Reading a nanobody interface with a Catenulispora immunity protein

The starting design is a 121-residue nanobody (VHH) modelled against an immunity protein 35 domain-containing protein from Catenulispora sp. It leans on its CDR3 loop, which lies along a target strand and against a neighbouring helix. All structures and binding outcomes here come from computation, not experiment.

Target sequence: MPLETALPLDPAAPAAVLPPGAERESVLSYLRSAAQILITTAKAPDVFAAEAGDIVPMGLRSDGAWVWTDAHGYYLDRYGIVTDQAFLEHIRRREYVCAQLDTEACAAVLDQFYTAGEAI

Starting nanobody: QVQLVESGGGLVQAGDSLRLSCAASGLTGRIHRMGWFRQAPGREREFVASINDGGTITYGTDSVKGRFAISRDNAKNTMYLQMNSLKPEDTAVYYCAAIILSDDGLFYQYWGQGTQVTVSS

The two are predicted to dock like this:
């Protein structure tokens, strides 16, 4: 299957919101229980609270089919924001059960992600 | 602790060559991938080149891919960027980055502090 990358927050675009409740909690658990394919202490500013400084975590995670950043969990947790509807639909289709990756699978995903010259 | 130290930057004339080095120290694991990025004033950091532990090389743009060559010396944990036919648009701070597979089985990214390259016309 091709590797998908979840869209980052675009502050100029309308954002879908998951209301507080069971689905938000299940999606957060999915986002935060996945294998960390790249750990970094680099952080970004919160686009809605830039005065707070660089507080948004930017590590990479994956379930083997998608790659996302810890920022996705940050914005969902703090604001209820979902930045990529196709990614949410993927999580729903998985019934909120995140596939776990071993080190070899993490390396493969990381190398595929970096083939496009992306880095955080 | 893991440190990446760039060296070899400087002021040169258009058409000149420079060789940058990035030395890694304090490793608690194996270098999985190393790469070069650059940032010019007022611009976003851009990817220049990377090399993984299998020797696969990726370049950021076609103009870099004709003029720049990345390499590594595994015995010294050092990566190099040979920059030929330099142009004023290559002026930037050049940063080394590395991804380390640590003893805990996790991949960590580290950045160097950068070395200035200035190309005058």
């Amino acid at each position: 299957m091709p590797l998908e990358t979840a869209l980052p927050l675009d502050p100029a675009a309308p954002a879908a919101v998951l209301p507080p409740g069971a689905e938000r909690e299940s999606v957060l658990s999915y986002l935060r229980s996945a294998a960390q394919i790249l750990i970094t202490t680099a952080k970004a500013p919160d686009v809605f609270a830039a005065e707070a400084g660089d507080i948004v975590p930017m590590g990479l995670r994956s379930d083997g089919a998608w790659v996302w950043t810890d920022a996705h969990g940050y914005y969902l947790d703090r604001y209820g924001i979902v930045t990529d509807q196709a990614f949410l639909e993927h999580i729903r289709r998985r019934e909120y059960v995140c596939a776990q990756l071993d080190t070899e699978a993490c390396a493969a995903v990381l190398d595929q992600f970096y083939t496009a010259g992306e880095a955080i | 602790q893991v440190q990446l130290v760039e060296s070899g930057g400087g002021l040169v004339q258009a058409g000149d060559s420079l060789r940058l080095s990035c030395a890694a120290s304090g490793l608690t694991g194996r270098i999985h991938r190393m790469g070069w990025f650059r940032q010019a004033p007022g611009r976003e950091r851009e990817f220049v080149a990377s090399i993984n532990d299998g020797g696969t090389i990726t370049y950021g743009t076609d103009s870099v891919k004709g003029r720049f060559a990345i390499s590594r010396d595994n015995a010294k944990n050092t990566m190099y960027l040979q920059m030929n036919s330099l142009k004023p648009e290559d002026t930037a701070v050049y940063y080394c980055a590395a991804i380390i597979l640590s003893d805990d089985g996790l991949f960590y990214q580290y950045w160097g502090q950068g070395t200035q390259v200035t190309v005058s016309s």

Numbering is sequential along each chain, not by an antibody scheme. Binder Phe107 and Gln109 form backbone hydrogen bonds with target Ile39, while binder Ile99 rests on target Leu38, Leu110 and Tyr114. From CDR1, His32 and Arg33 reach the target's Asp111, and framework Phe37 and Phe47 touch its C-terminal tail. All mutations are in the binder. Each variant is made from, and compared with, the best design so far, called the incumbent.

1. With p.Arg33Lys/p.Leu101Ser, predicted binding is greatly reduced. In the incumbent, Arg33 forms a salt bridge with target Asp111 and lies against Tyr114, and Leu101 touches target Thr103. Lysine keeps the charge without the flat guanidinium group, while serine removes hydrophobic bulk. The variant has no reliable placement, and either change could be responsible.

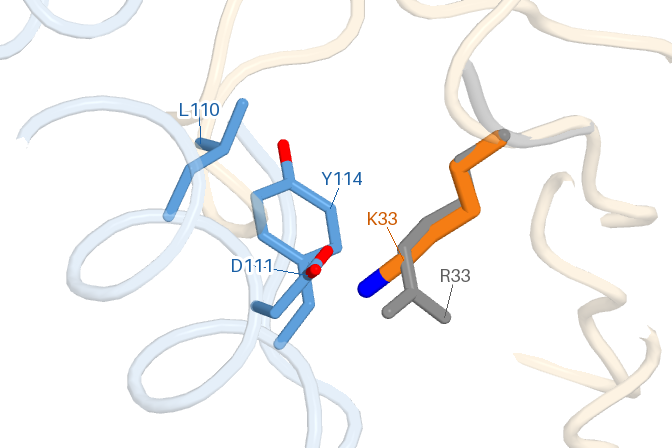
p.Arg33Lys laid onto the earlier pose near target Leu110, Asp111 and Tyr114, with the old side chain gray, the new one orange and target residues blue. Dashes in these pictures mark polar contacts in a single prediction; a bond that most other predictions lack is treated as absent in the text.

2. p.Ile99Asp is predicted to be severely damaging. Ile99 sits against target Leu38, Leu110 and Tyr114, and the aspartate version yields no trustworthy complex. The likely cost is pushing a charge into a hydrophobic patch with nothing to pair it.

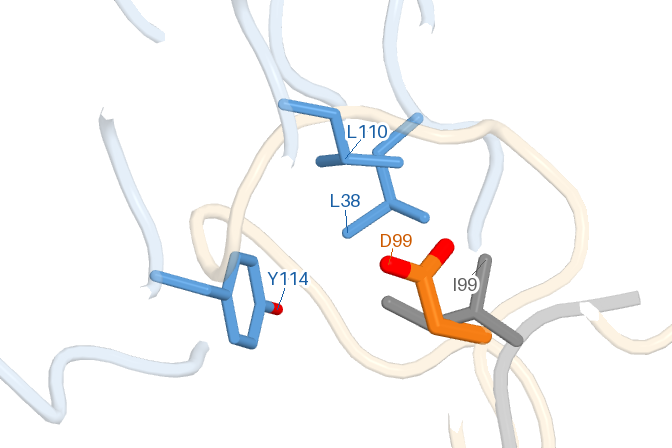
p.Ile99Asp overlaid on the earlier pose beside target Leu38, Leu110 and Tyr114.

3. For p.Asn52Ser/p.Phe107Val, predicted affinity decreases sharply. Asn52 in CDR2 only grazes target Asp111, whereas Phe107 spans target Leu38, Thr103, Cys106, Ala107 and Leu110. With no dependable pose to inspect, losing that ring is the more plausible cause, though the two mutations are not separated.

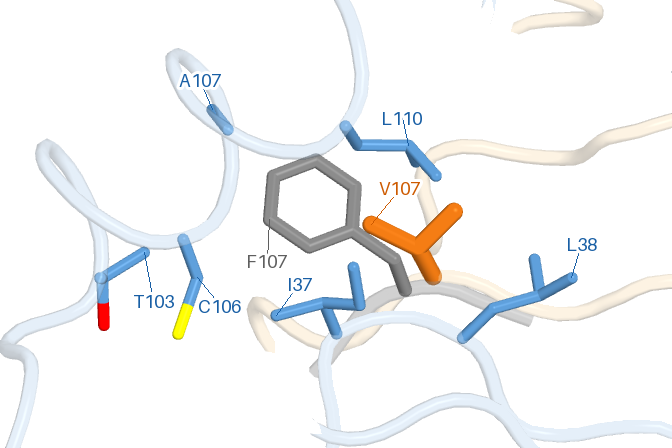
p.Phe107Val among target Leu38, Thr103, Cys106, Ala107 and Leu110.

4. p.Ile99Met/p.Leu106Tyr is predicted to impair binding. Met99 keeps isoleucine's partners, and Tyr106 adds target Gln36 to the existing Ile39 contact. However, binder Gly105 loses its backbone hydrogen bond to target Thr103, and Phe107 loses touch with that residue too. The larger side chains may shift the loop.

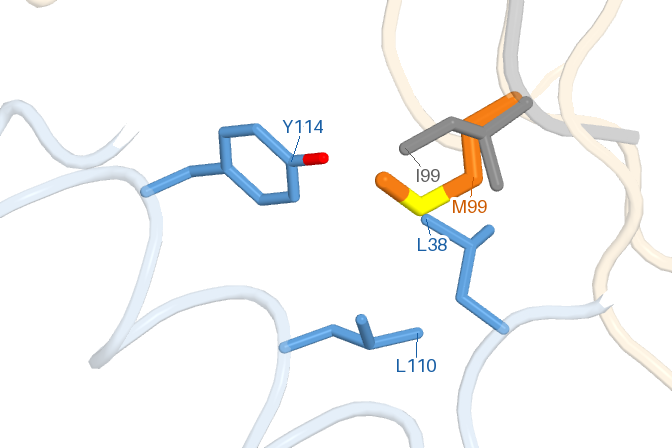
p.Ile99Met beside target Leu38, Leu110 and Tyr114.

5. On its own, p.Leu101Ser greatly reduces predicted binding. The complex is no longer convincingly modelled. Leucine's contact with target Thr103 seems modest for such an effect, so it may also support the CDR3 shape. This mutation could account for variant 1 without any contribution from Lys33.

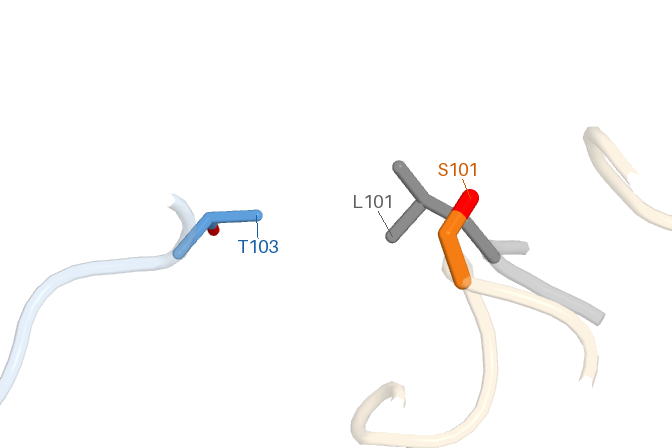
p.Leu101Ser superimposed on the earlier pose next to target Thr103.

6. p.Arg33Lys/p.Phe107Asp is predicted to be highly damaging. No credible pose remains to show whether lysine preserves the salt bridge with target Asp111. Replacing Phe107 with a carboxylate beside target Leu38 and Leu110 is probably costly, so lysine's own effect remains unknown.

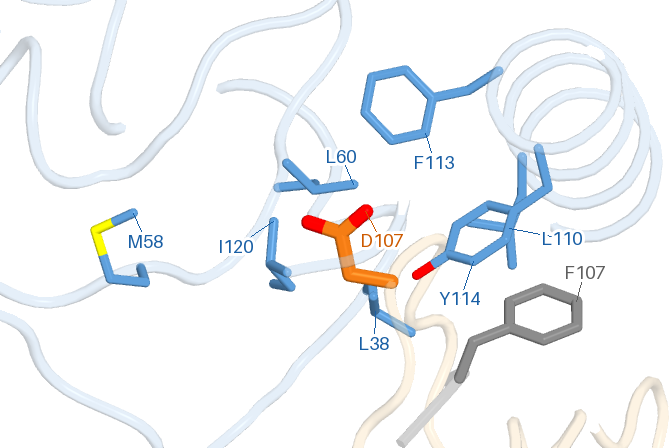
p.Phe107Asp shown with target residues including Leu38, Leu110, Phe113 and Tyr114.

7. With p.His32Tyr/p.Ile99Val, predicted binding is improved. Tyr32 keeps histidine's hydrogen bond to target Asp111 and adds packing against Asp111 and Leu110. The smaller Val99 retains target Leu38 and Tyr114 but releases Leu110, and binder Phe107 leaves target Thr103. Tyrosine may cover what valine vacates, although neither is tested alone. The pair enters the incumbent.

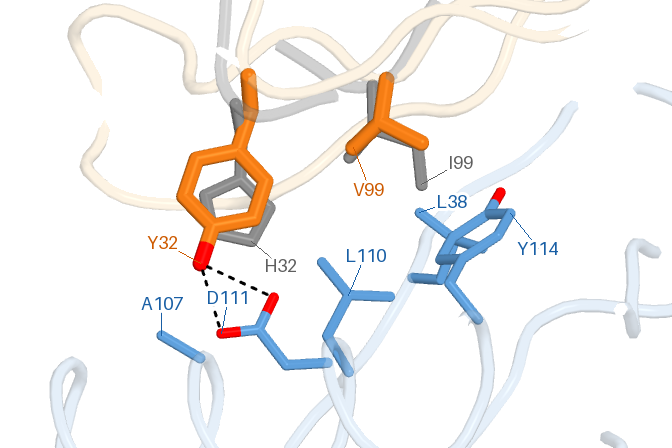
p.His32Tyr/p.Ile99Val around target Leu38, Leu110, Asp111 and Tyr114.

8. p.Tyr108Asp brings a large decrease in predicted affinity. Tyr108 lies against Ile39 on the target strand, which aspartate hardly reaches. A short, charged side chain is presumably a poor cover for this hydrophobic residue.

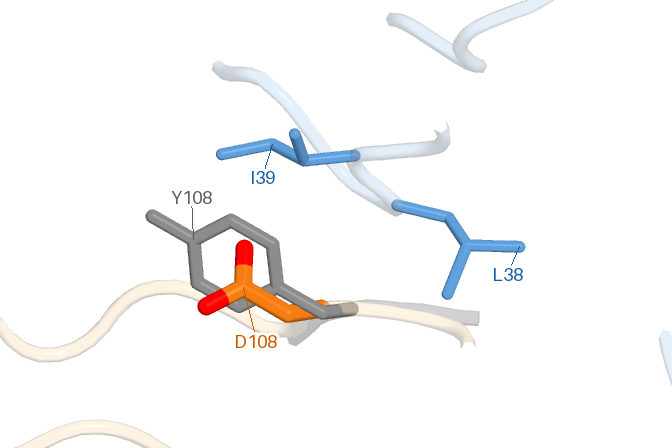
p.Tyr108Asp next to target Leu38 and Ile39.

9. p.Phe107Pro/p.Tyr108Leu is predicted to impair binding severely. The incumbent's Phe107 pairs its backbone with target Ile39, and Tyr108 covers that residue's side chain. Proline lacks an amide hydrogen and restricts the backbone, so it may disrupt the pairing. No reliable pose emerges, and leucine's share is unclear.

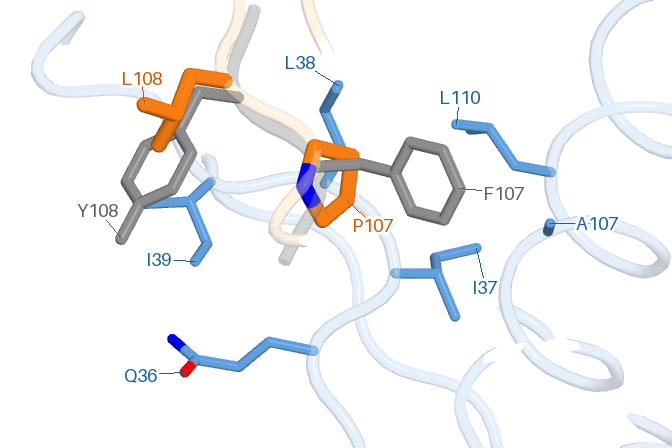
p.Phe107Pro/p.Tyr108Leu with target Gln36 to Ile39, Ala107 and Leu110.

10. p.Phe107His is predicted to be advantageous. Histidine preserves the backbone bond to target Ile39 and the packing on Ala107 and Leu110, so its own contacts do not explain the gain. Elsewhere, binder Gln109 gains packing and a hydrogen bond with target Thr40, and Tyr32 trades target Leu110 for Tyr114. A smaller ring may let the interface settle differently. His107 is carried forward.

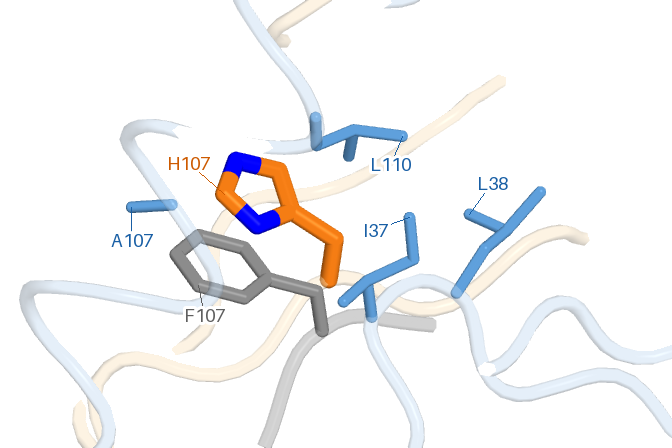
p.Phe107His near target Ile37, Leu38, Ala107 and Leu110.

11. For p.Ala97Lys/p.Gln109Leu, predicted affinity increases. Ala97 only touches target Ile120, while Lys97 adds a salt bridge with Glu118 and hydrogen bonds to Tyr114 and the Ile120 backbone. Leu109 retains target Leu38, Ile39 and Thr40 and adds packing on Ile120. Binder Arg33 also forms a salt bridge with Glu118, and Phe37 packs against it, although Phe47 leaves target Ala119. Together the mutations appear to secure the acidic tail, and both join the incumbent.

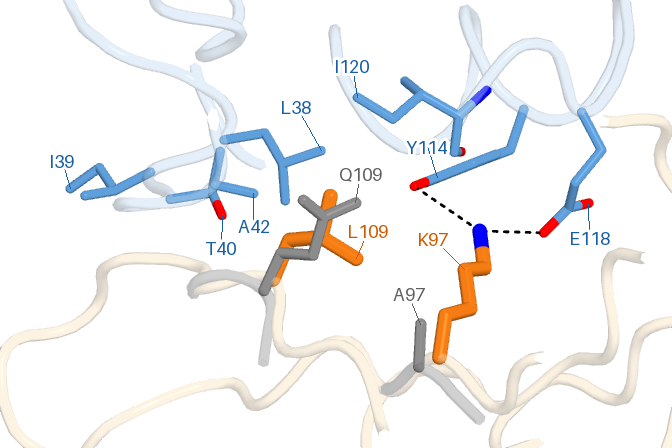
p.Ala97Lys/p.Gln109Leu with target Leu38, Thr40, Tyr114, Glu118 and Ile120.

12. Restoring starting residues with p.Tyr32His/p.Leu109Gln reduces predicted binding. His32 still hydrogen-bonds to target Asp111 but lacks tyrosine's packing on Leu110 and Tyr114. Gln109 keeps the backbone bonds yet loses packing on target Thr40 and Ile120, and binder Arg33 and Phe37 lose tail contacts. Hydrogen bonds alone apparently fall short of bonds plus packing.

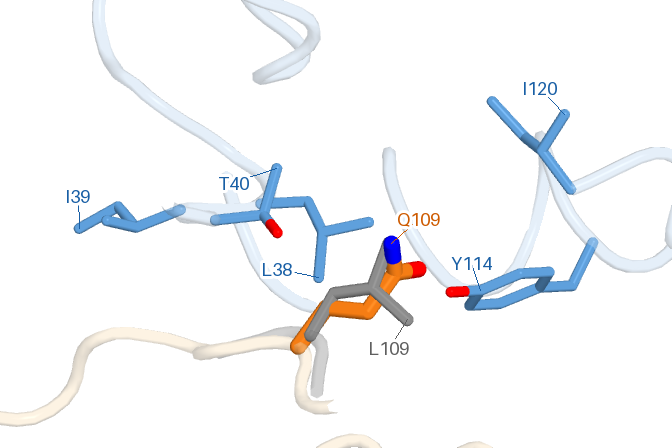
p.Leu109Gln beside target Leu38, Ile39, Thr40 and Ile120.

13. p.Asp104Asn/p.Leu109Asn is predicted to be very damaging. Binder position 104 only skims target Thr103 with either side chain. Asn109 keeps the backbone bonds but no longer packs against target Thr40 or Ile120, and binder Arg33 loses its salt bridge with Glu118. A loosened tail is a reasonable explanation, though removing the charge at 104 may contribute.

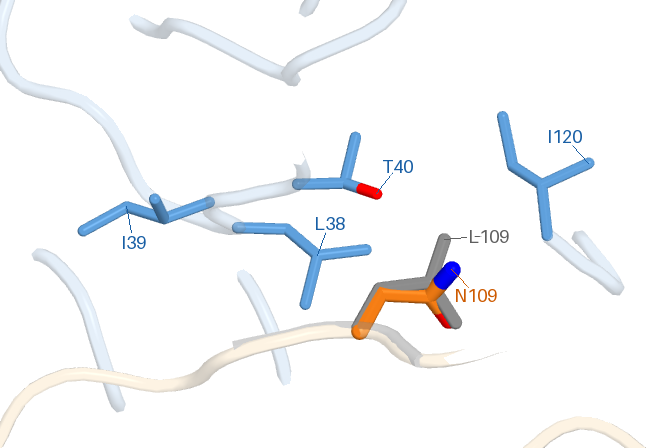
p.Leu109Asn near target Leu38, Ile39, Thr40 and Ile120.

14. Predicted affinity decreases with p.Tyr32Lys/p.Ser50Tyr. Despite its complementary charge, Lys32 scarcely meets target Asp111, and it gives up the ring's packing on Leu110 and Tyr114. In CDR2, Tyr50 exchanges serine's hydrogen bond to target Glu118 for contact with Ala119. Binder Arg33 and Phe37 also lose Glu118, suggesting that the bulkier residue displaces the tail.

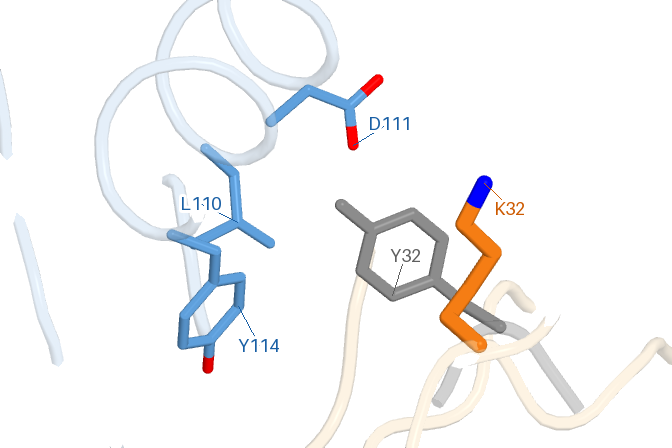
p.Tyr32Lys facing target Leu110, Asp111 and Tyr114.

15. p.Tyr32Arg/p.Leu109Thr is predicted to impair binding. Arg32 does form a salt bridge with target Asp111, but without tyrosine's packing. Thr109 holds target Leu38 and Thr40 and misses Ile120. Binder Arg33 and Phe47 pick up Ile120, while the Arg33 bridge to Glu118 disappears. The new interactions seem not to repay the losses.

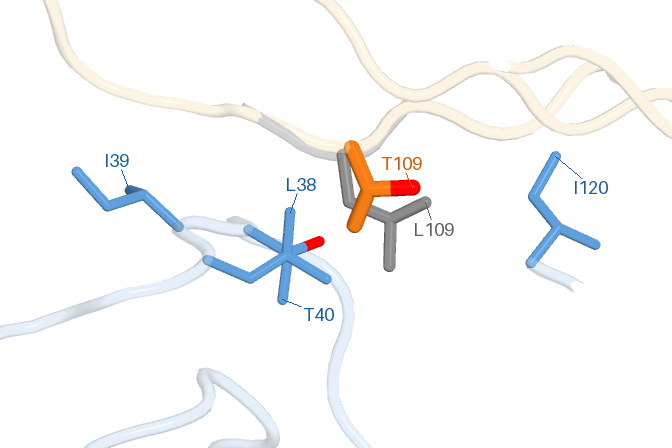
p.Leu109Thr alongside target Leu38, Ile39, Thr40 and Ile120.

16. With p.Arg33Met/p.Leu106Thr, predicted binding is strongly reduced. Met33 still lies against target Tyr114 but cannot form a salt bridge with Glu118. Binder Ser50 and Phe37 lose Glu118 as well, and Phe37 leaves Ile120. Thr106 maintains contact with target Ile39, so the lost charge is the more visible cause, without being isolated.

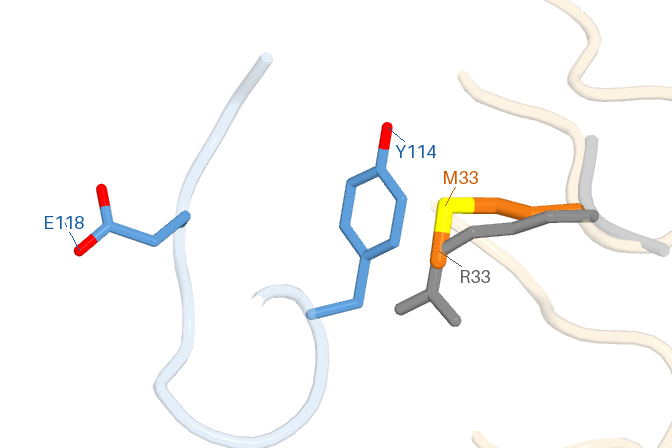
p.Arg33Met beside target Tyr114 and Glu118.

17. p.Arg33Gln decreases predicted affinity. Shorter and neutral, glutamine only brushes target Tyr114 and Glu118, so both arginine's packing and its salt bridge go. Binder Phe37 loses Glu118 and Leu109 loses Ile120, which suggests that Arg33 helps position the tail for other residues.

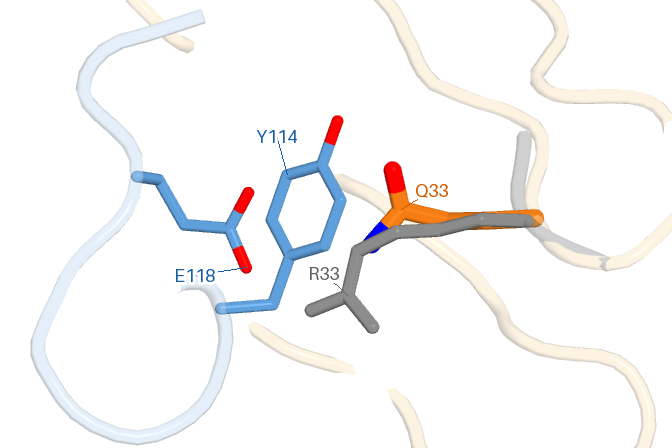
p.Arg33Gln near target Tyr114 and Glu118.

18. p.Leu109Gly is predicted to impair binding greatly. Leu109 links target Leu38 and Thr40 with Ile120 while its backbone bonds to Ile39 and Thr40. Glycine removes the side chain and adds flexibility, probably undermining both roles, and no believable pose is found.

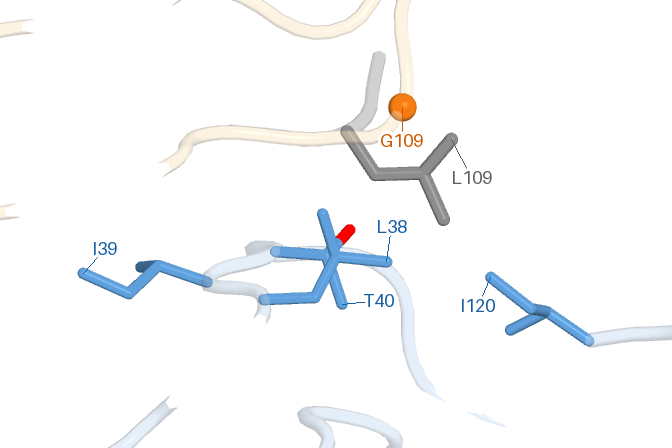
p.Leu109Gly with target Leu38, Ile39, Thr40 and Ile120.

The best design overall is variant 11, carrying p.His32Tyr/p.Ala97Lys/p.Ile99Val/p.Phe107His/p.Gln109Leu. Its predicted binding is greatly improved over the start, and its interface is modelled with confidence.

Final nanobody: QVQLVESGGGLVQAGDSLRLSCAASGLTGRIYRMGWFRQAPGREREFVASINDGGTITYGTDSVKGRFAISRDNAKNTMYLQMNSLKPEDTAVYYCKAVILSDDGLHYLYWGQGTQVTVSS

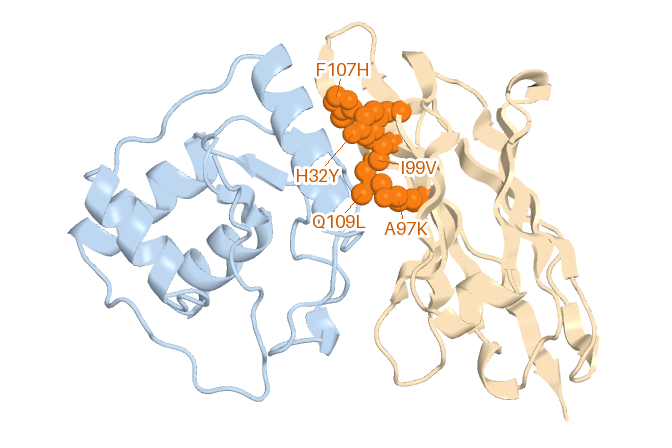
The whole final complex, with the target pale blue, the binder pale orange and side chains that differ from the start as orange spheres.

Along the target strand, the predictions favor a CDR3 whose backbone at 107 and 109 pairs with Ile39. They favor a ring at 107, with histidine ahead of phenylalanine, and leucine at 109 to reach from target Leu38 to Ile120. Binder Leu106 and Tyr108 cover target Ile39, a compact hydrophobic residue at 99 meets Leu38, and Leu101 is worth keeping even though its role is unclear.

On the helix and tail, the predictions favor packing combined with polar contacts. Binder Tyr32 covers target Leu110 and Tyr114 while bonding to Asp111. Target Glu118 is met by positive Arg33 and Lys97, a small hydrogen-bonding Ser50, and the framework rings of Phe37 and Phe47. Support for Tyr32, Ser50, Lys97 and Val99 comes only from paired mutations.

The predictions disfavor aspartate at binder 99 or 108, serine at 101, glycine at 109 and loss of the positive charge at 33. Paired variants also caution against valine, aspartate or proline at 107, polar residues at 109, bulk at 50, and trading the ring at 32 for a charge.